The target was a PHP domain-containing protein from Clostridium sp., possibly a single domain of the full protein. Its site comprised an exposed β-strand and a neighbouring, largely hydrophobic surface.

Target sequence: MLMKGDFHMHSTCSDGNLSPTELVRYAKKRKVDIISLTDHNNCDGLDEAINEGKRSDIVVIPGVELSTKYKENRVHILGYFKDDSY

Starting 92-residue minibinder: QSYNYIRFIFFGAPKLTKEQSLVMLSTLARLIDEHYDEQEKLHPGDAAKLRDIKRRMLEEFQKAMDAISDSKDGNEKAFARLTQKVIEILLQ

A model of the two together, with the target as the first chain:
Amino acid sequence: MLMKGDFHMHSTCSDGNLSPTELVRYAKKRKVDIISLTDHNNCDGLDEAINEGKRSDIVVIPGVELSTKYKENRVHILGYFKDDSY
Amino acid sequence: QSYNYIRFIFFGAPKLTKEQSLVMLSTLARLIDEHYDEQEKLHPGDAAKLRDIKRRMLEEFQKAMDAISDSKDGNEKAFARLTQKVIEILLQ
Repeated sequence: MLMKGDFHMHSTCSDGNLSPTELVRYAKKRKVDIISLTDHNNCDGLDEAINEGKRSDIVVIPGVELSTKYKENRVHILGYFKDDSY
Repeated sequence: QSYNYIRFIFFGAPKLTKEQSLVMLSTLARLIDEHYDEQEKLHPGDAAKLRDIKRRMLEEFQKAMDAISDSKDGNEKAFARLTQKVIEILLQ
């Protein structure tokens, strides 16, 4: 089994350095088969990433990383959606 | 000093093959392992608590992977149960 994935990624829609399109193309170059874009507190890049995934033959799972606090502790929640339910 | 927790919520099962689901869950399990090992080093006075959280989350991820691998559950059931269990760990 040689399938590879990356399910915690940030684009320029939050604090990452690559656009959603560039992230998908970079994943293709690294021979990663399945990814999730999980930008902080927004879903703004998901349509772009999913569309590029179709063009690049990379499976893109829509996601988000919610930055919250609970009882003085930082809590990061990685959320993953079914298709376009975001 | 505050902890940096990580949690997971699956809003429905991603539409994935069995192999893709197993890759996702195993990759997230590795992320959990690395994250809480780091938190234990940053918060040595609470290492036992953090290790317990990590152990419980990894156990639930393994159960989900086993259920999918053994074809006992479809993706929808396995991911929903995992989300419920991870939330229960958060509330403790």

The binder's first strand paired with the target's strand from R74 to Y80, while its first helix lay across target M3, F7, H8, I34 and I61. All structures and binding effects described here were computed, not measured. Each candidate was made from the best design up to that point, the working design, and compared with it.

## Candidate 1: T27S

The binder bearing T27S was predicted to outperform the starting design. In the first helix, serine touched target F7 just as threonine had, so the contacts did not explain the gain. T27S entered the working design.

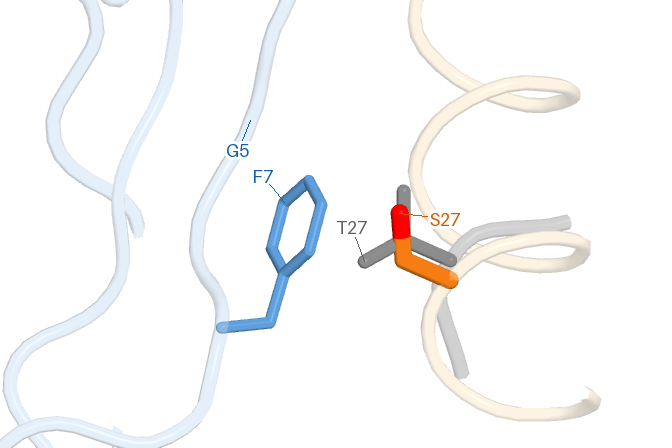
T27S near target G5 and F7, with the old side chain gray, the new one orange and target residues blue. Dashes in these pictures mark polar contacts in a single prediction; the text goes by what most predictions agree on, which may be fewer bonds.

## Candidate 2: I6S/A13Q

Predicted binding after I6S/A13Q deteriorated sharply. The strand isoleucine had rested against target H76 and L78, whereas serine made no stable contact, and binder Y3 and Y5 each lost a backbone hydrogen bond. Loop position 13 only grazed target K82 either way. Lost hydrophobic packing seemed the likelier cause, although neither mutation was isolated.

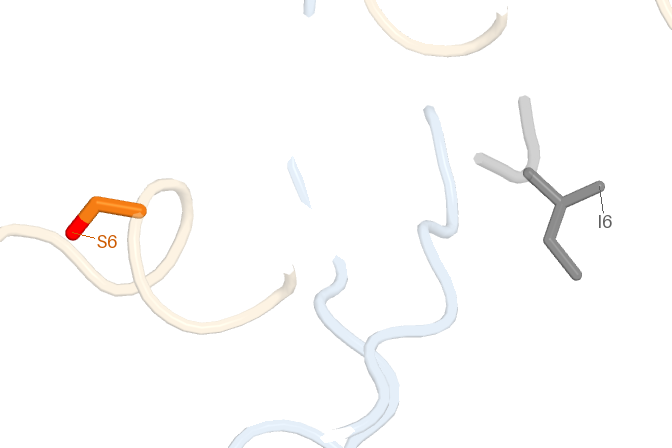
I6S, with the old binder overlaid on the new pose and no target residue close enough to draw.

## Candidate 3: M24F

M24F was expected to render the binder far less potent. The helix methionine had touched target F7 and Y80. Phenylalanine kept both and added I61, while binder L90 lost target V75. A rigid ring may have fitted this space less well than a flexible chain.

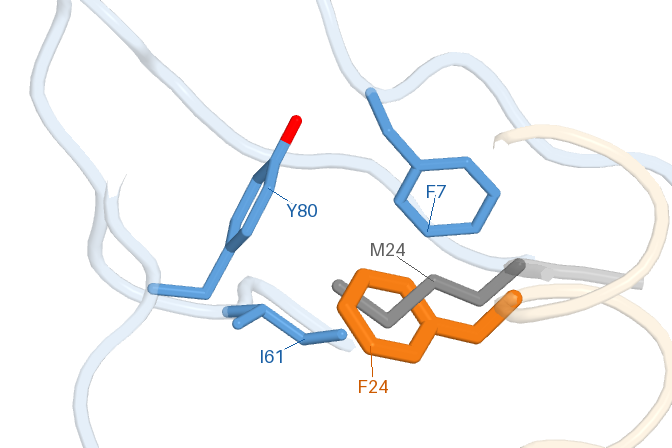
M24F among target F7, I61 and Y80.

## Candidate 4: M24S

Against the working design, the M24S variant lost heavily on predicted affinity. Serine reached target F7 but not Y80, neighbouring helix contacts rearranged, and binder Y3 and F11 lost backbone hydrogen bonds. With both a ring and a small polar residue faring badly, the position appeared to need methionine's length and pliability.

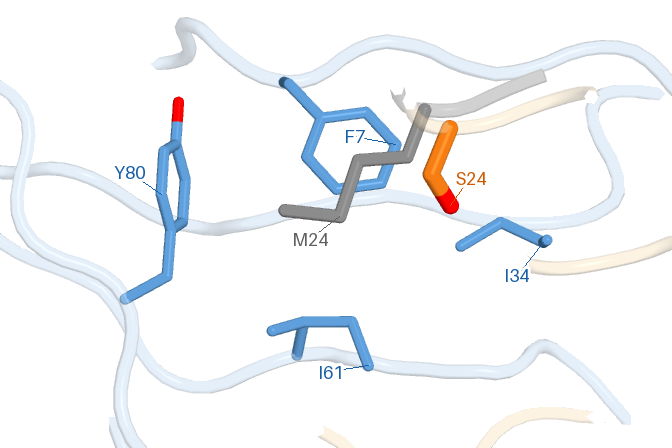
M24S with target F7, I34, I61 and Y80.

## Candidate 5: F10L/L28M

The binder bearing F10L/L28M fell far below the working design in predicted binding. Strand position 10 and helix position 28 both still touched target Y80, but the backbone hydrogen bonds to target N73 and K82 disappeared. The fit around Y80 may have been sensitive to shape, though the two effects could not be separated.

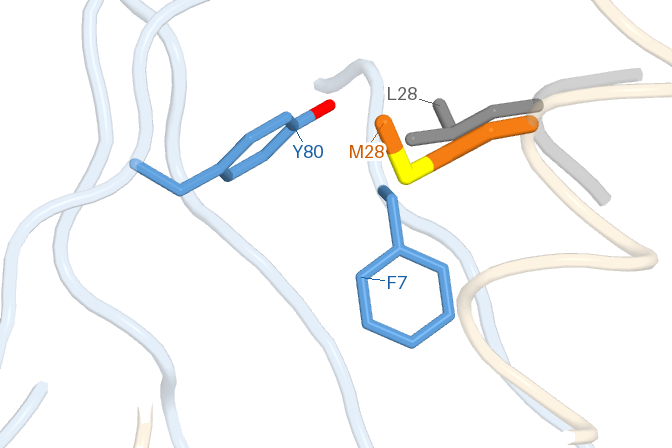
L28M beside target F7 and Y80.

## Candidate 6: L16F

Modelled binding after L16F deteriorated greatly. The loop leucine had lain against target I61, and phenylalanine touched both I61 and I34. The contacts gave no clear reason for the drop, though the ring may have been too bulky for this aliphatic patch.

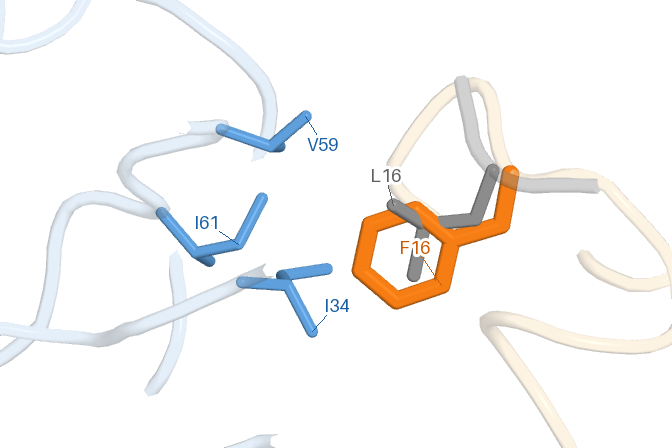
L16F near target I34, V59 and I61.

## Candidate 7: L28K/L91I

L28K/L91I was predicted to make the binder much less potent. The two leucines had contacted target Y80 and Y70, respectively, but the mutant could not be placed reliably on the target. Burying a charge at position 28 was a plausible cause, without excluding a contribution from L91I in the third helix.

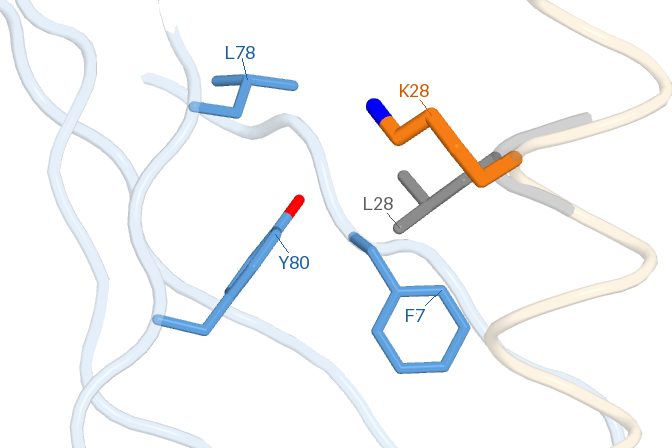
L28K with target F7, L78 and Y80.

## Candidate 8: L90F

The L90F variant roughly tied with the working design on computed affinity and was not kept. Phenylalanine gave up leucine's contacts with target Y70 and V75. Binder L31 gained target L78, and Y3 lost its hydrogen bond to target N73. Both that bond and this third-helix contact therefore looked dispensable.

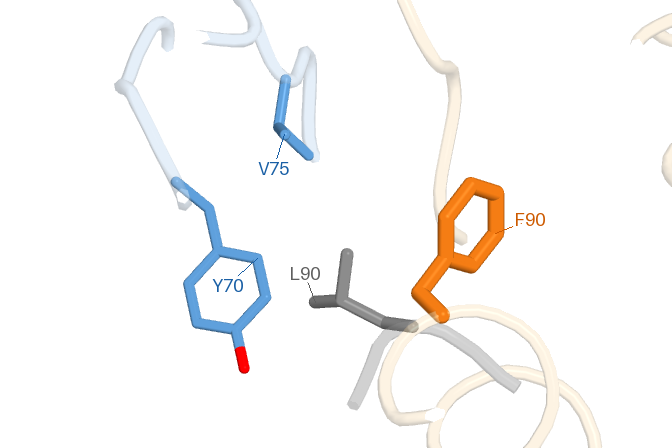
L90F with target Y70 and V75.

## Candidate 9: R7I/Q39E

The binder bearing R7I/Q39E outperformed the working design in the prediction. Arginine had contributed only backbone hydrogen bonds to target H76 and L78. Isoleucine, a β-branched residue well suited to strands, kept these and added hydrophobic contact with target V75 and I77. Helix position 39 made no lasting contact in either form, so R7I was the likelier contributor, though never tested alone. Both mutations were carried forward.

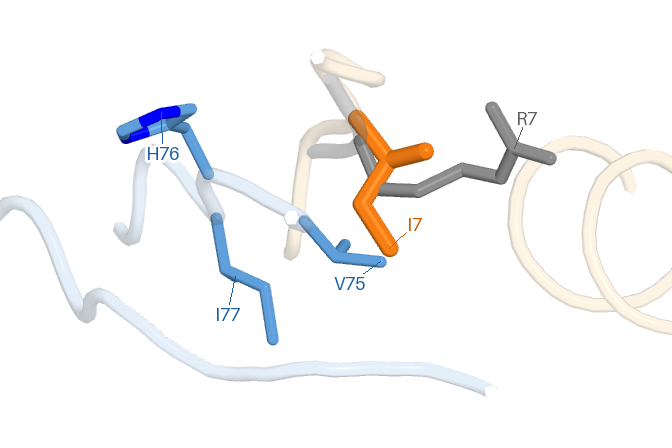
R7I against target V75, H76 and I77.

## Candidate 10: F10L/L91I

Predicted binding after F10L/L91I deteriorated. The new side chains still met target Y80 and Y70, respectively, but target K82 lost its backbone hydrogen bond with binder F11 and its salt bridge with binder E76. Each mutation had now appeared in two unfavorable pairs, but neither could be blamed individually.

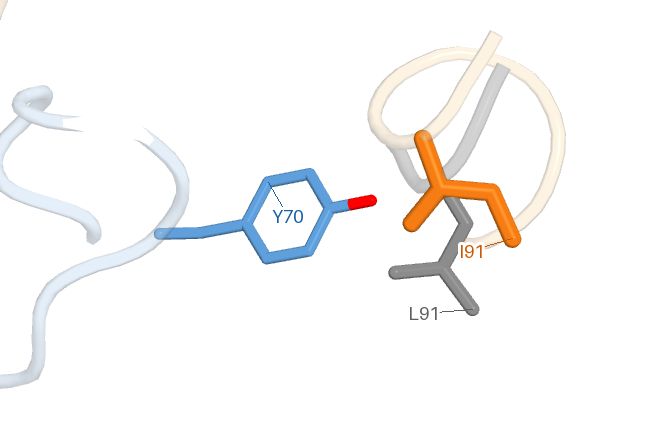
L91I beside target Y70.

## Candidate 11: I6P

I6P was expected to leave the binder far less potent. Proline lost isoleucine's contact with target L78 and only brushed H76, while binder Y3, N4 and F11 also lost interactions. Proline lacks an amide hydrogen and distorts strands. Like serine earlier, it also failed to cover L78, suggesting that this packing mattered.

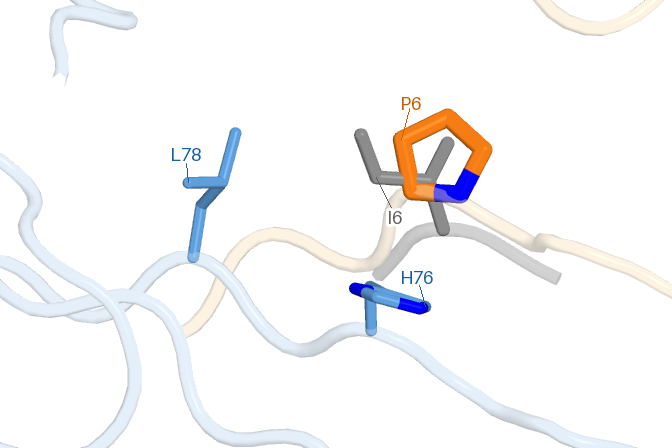
I6P near target H76 and L78.

## Candidate 12: F10Y

Against the working design, the F10Y variant lost on modelled affinity. Tyrosine still met target Y80, and binder I6 gained target H76, but F11 lost its hydrogen bond to target K82 and P14 lost target I61. The added hydroxyl may have shifted the loop following the binder's strand.

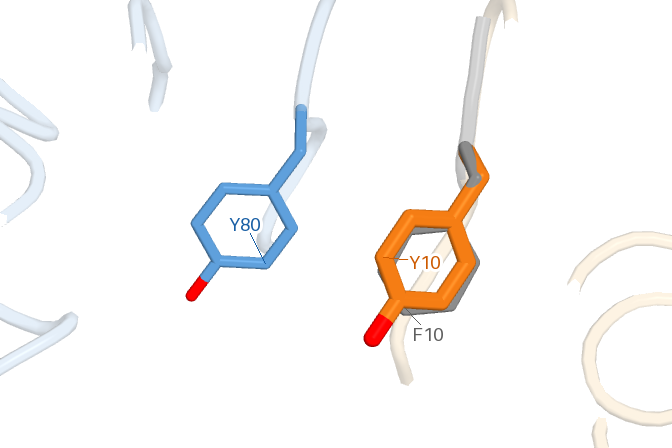
F10Y against target Y80.

## Candidate 13: L31E

The binder bearing L31E was predicted to outperform the working design. Leucine in the first helix had simply leaned on target H8. Glutamate kept that contact and added a hydrogen bond, probably making a better partner for the polar imidazole. Binder F8 also gained target Y80, while I7 lost target V75 and F11 lost its bond to target K82. L31E joined the working design.

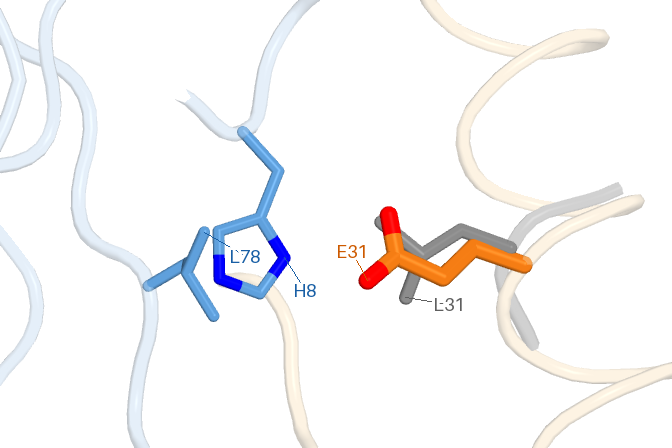
L31E with target H8 and L78.

## Candidate 14: G12F

Computed binding after G12F deteriorated. The loop glycine had only skimmed target Y80, F81 and K82, whereas phenylalanine lay against K82 and S85. These polar neighbours probably offered a large hydrophobic ring little, and its bulk may have strained the loop.

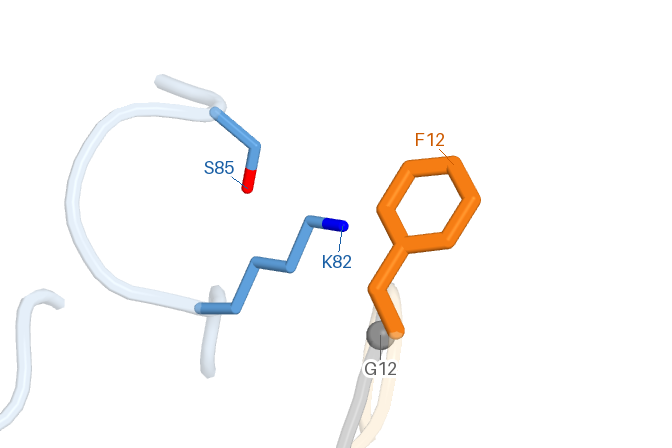
G12F beside target K82 and S85.

## Candidate 15: F8Y

F8Y was predicted to leave the binder about equally potent and was not adopted. The strand ring kept target L78 but lost Y80. Meanwhile, binder N4 gained a hydrogen bond to target H76 and I7 regained target V75, changes that may have offset the loss.

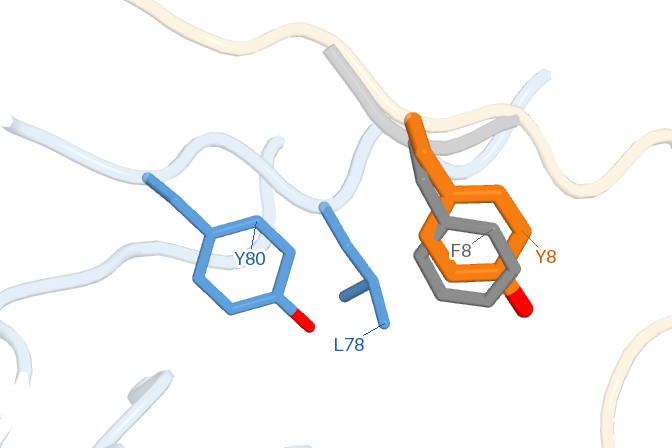
F8Y with target L78 and Y80.

## Candidate 16: G12A

The G12A variant about matched the working design on predicted affinity, so glycine stayed. Alanine turned glycine's glancing contacts into a firmer one with target K82. The loop apparently had room for a methyl group but gained nothing from it.

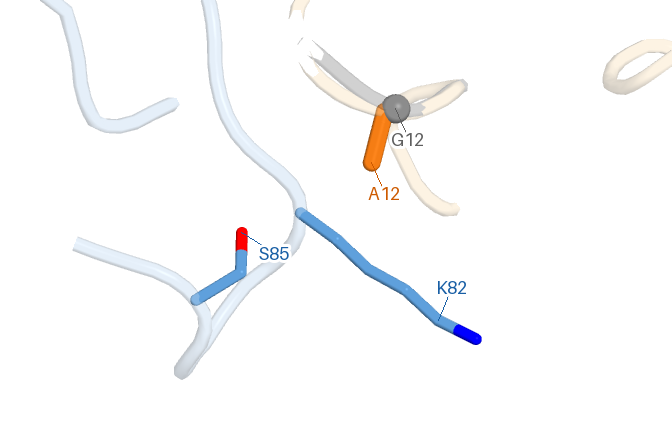
G12A near target K82 and S85.

## Candidate 17: F11I

The binder bearing F11I performed like the working design in the prediction and was set aside. Isoleucine kept the loop's contact with target F81 and its backbone bond to Y80, lost G79, and restored the bond to K82. An aliphatic side chain seemed to serve as well as an aromatic one.

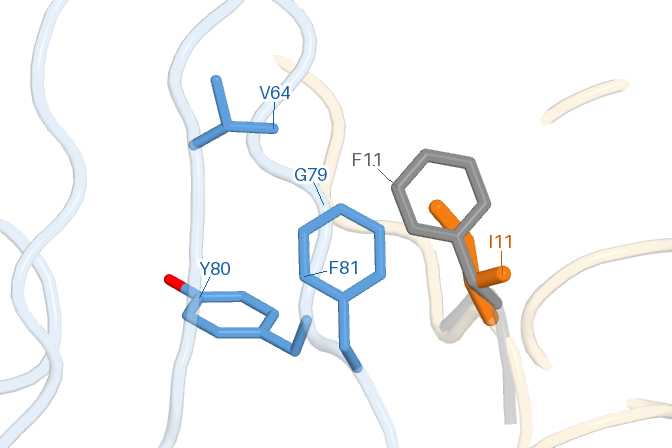
F11I among target V64, G79, Y80 and F81.

## Candidate 18: Y5E/G12I

Predicted binding after Y5E/G12I deteriorated steeply. The strand tyrosine had touched target N73 and V75 and made backbone bonds to R74 and H76, but glutamate merely touched H76. Isoleucine 12 took up a backbone bond to target Y80 and contact with F81, while binder F11 lost target G79 and P14 lost target I61. This suggested that the strand pairing had slipped.

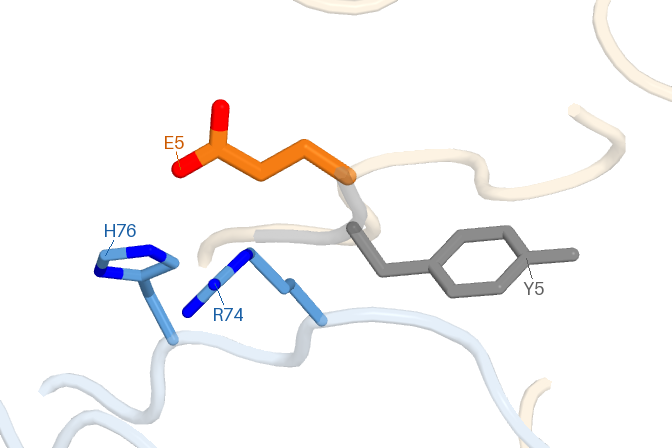
Y5E near target R74 and H76, with the old binder overlaid on the new pose.

## Candidate 19: Y5E

Y5E alone was expected to leave potency about unchanged and was not retained. Glutamate kept both backbone bonds and the contact with target V75, losing only N73, while binder L90 gained target Y70. The previous drop therefore pointed to G12I, alone or in combination, consistent with bulk being unwelcome at position 12.

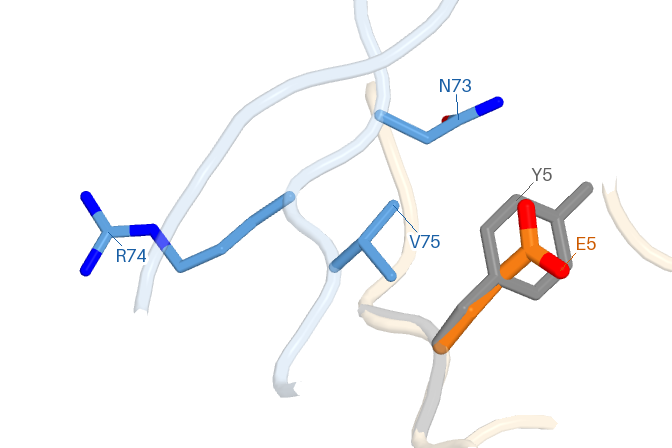
Y5E with target N73, R74 and V75.

## What the predictions favor

The best design was candidate 13, carrying R7I/T27S/L31E/Q39E. It was predicted to bind far better than the starting design, with a confidently modelled interface.

Final sequence: QSYNYIIFIFFGAPKLTKEQSLVMLSSLAREIDEHYDEEEKLHPGDAAKLRDIKRRMLEEFQKAMDAISDSKDGNEKAFARLTQKVIEILLQ

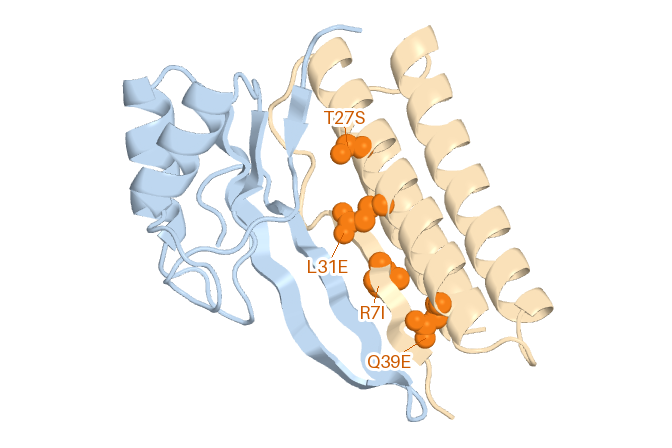
The final complex, with the target pale blue, the binder pale orange and the mutated side chains as orange spheres.

The predictions favored an unbroken binder strand, with positions 3, 5, 7, 9 and 11 hydrogen-bonded to the target backbone from R74 to Y80. Its preferred side chains were hydrophobic: I6 over target L78, I9 and probably I7 against I77, and F10 against Y80. Binder positions 5, 8, 11 and 90 tolerated the single substitutions tried.

Beyond the strand, the models favored a close fit over added bulk: binder L16 on target I61, flexible M24 among F7, I61 and Y80, small S27 beside F7, and E31 hydrogen-bonded to H8. Leucines at binder positions 28 and 91 remained the safer choices, although they were only changed in pairs. The predictions argued against proline and probably serine at binder position 6, tyrosine at 10, anything bulky at 12, phenylalanine at 16 or 24, serine at 24, and probably a charge at 28.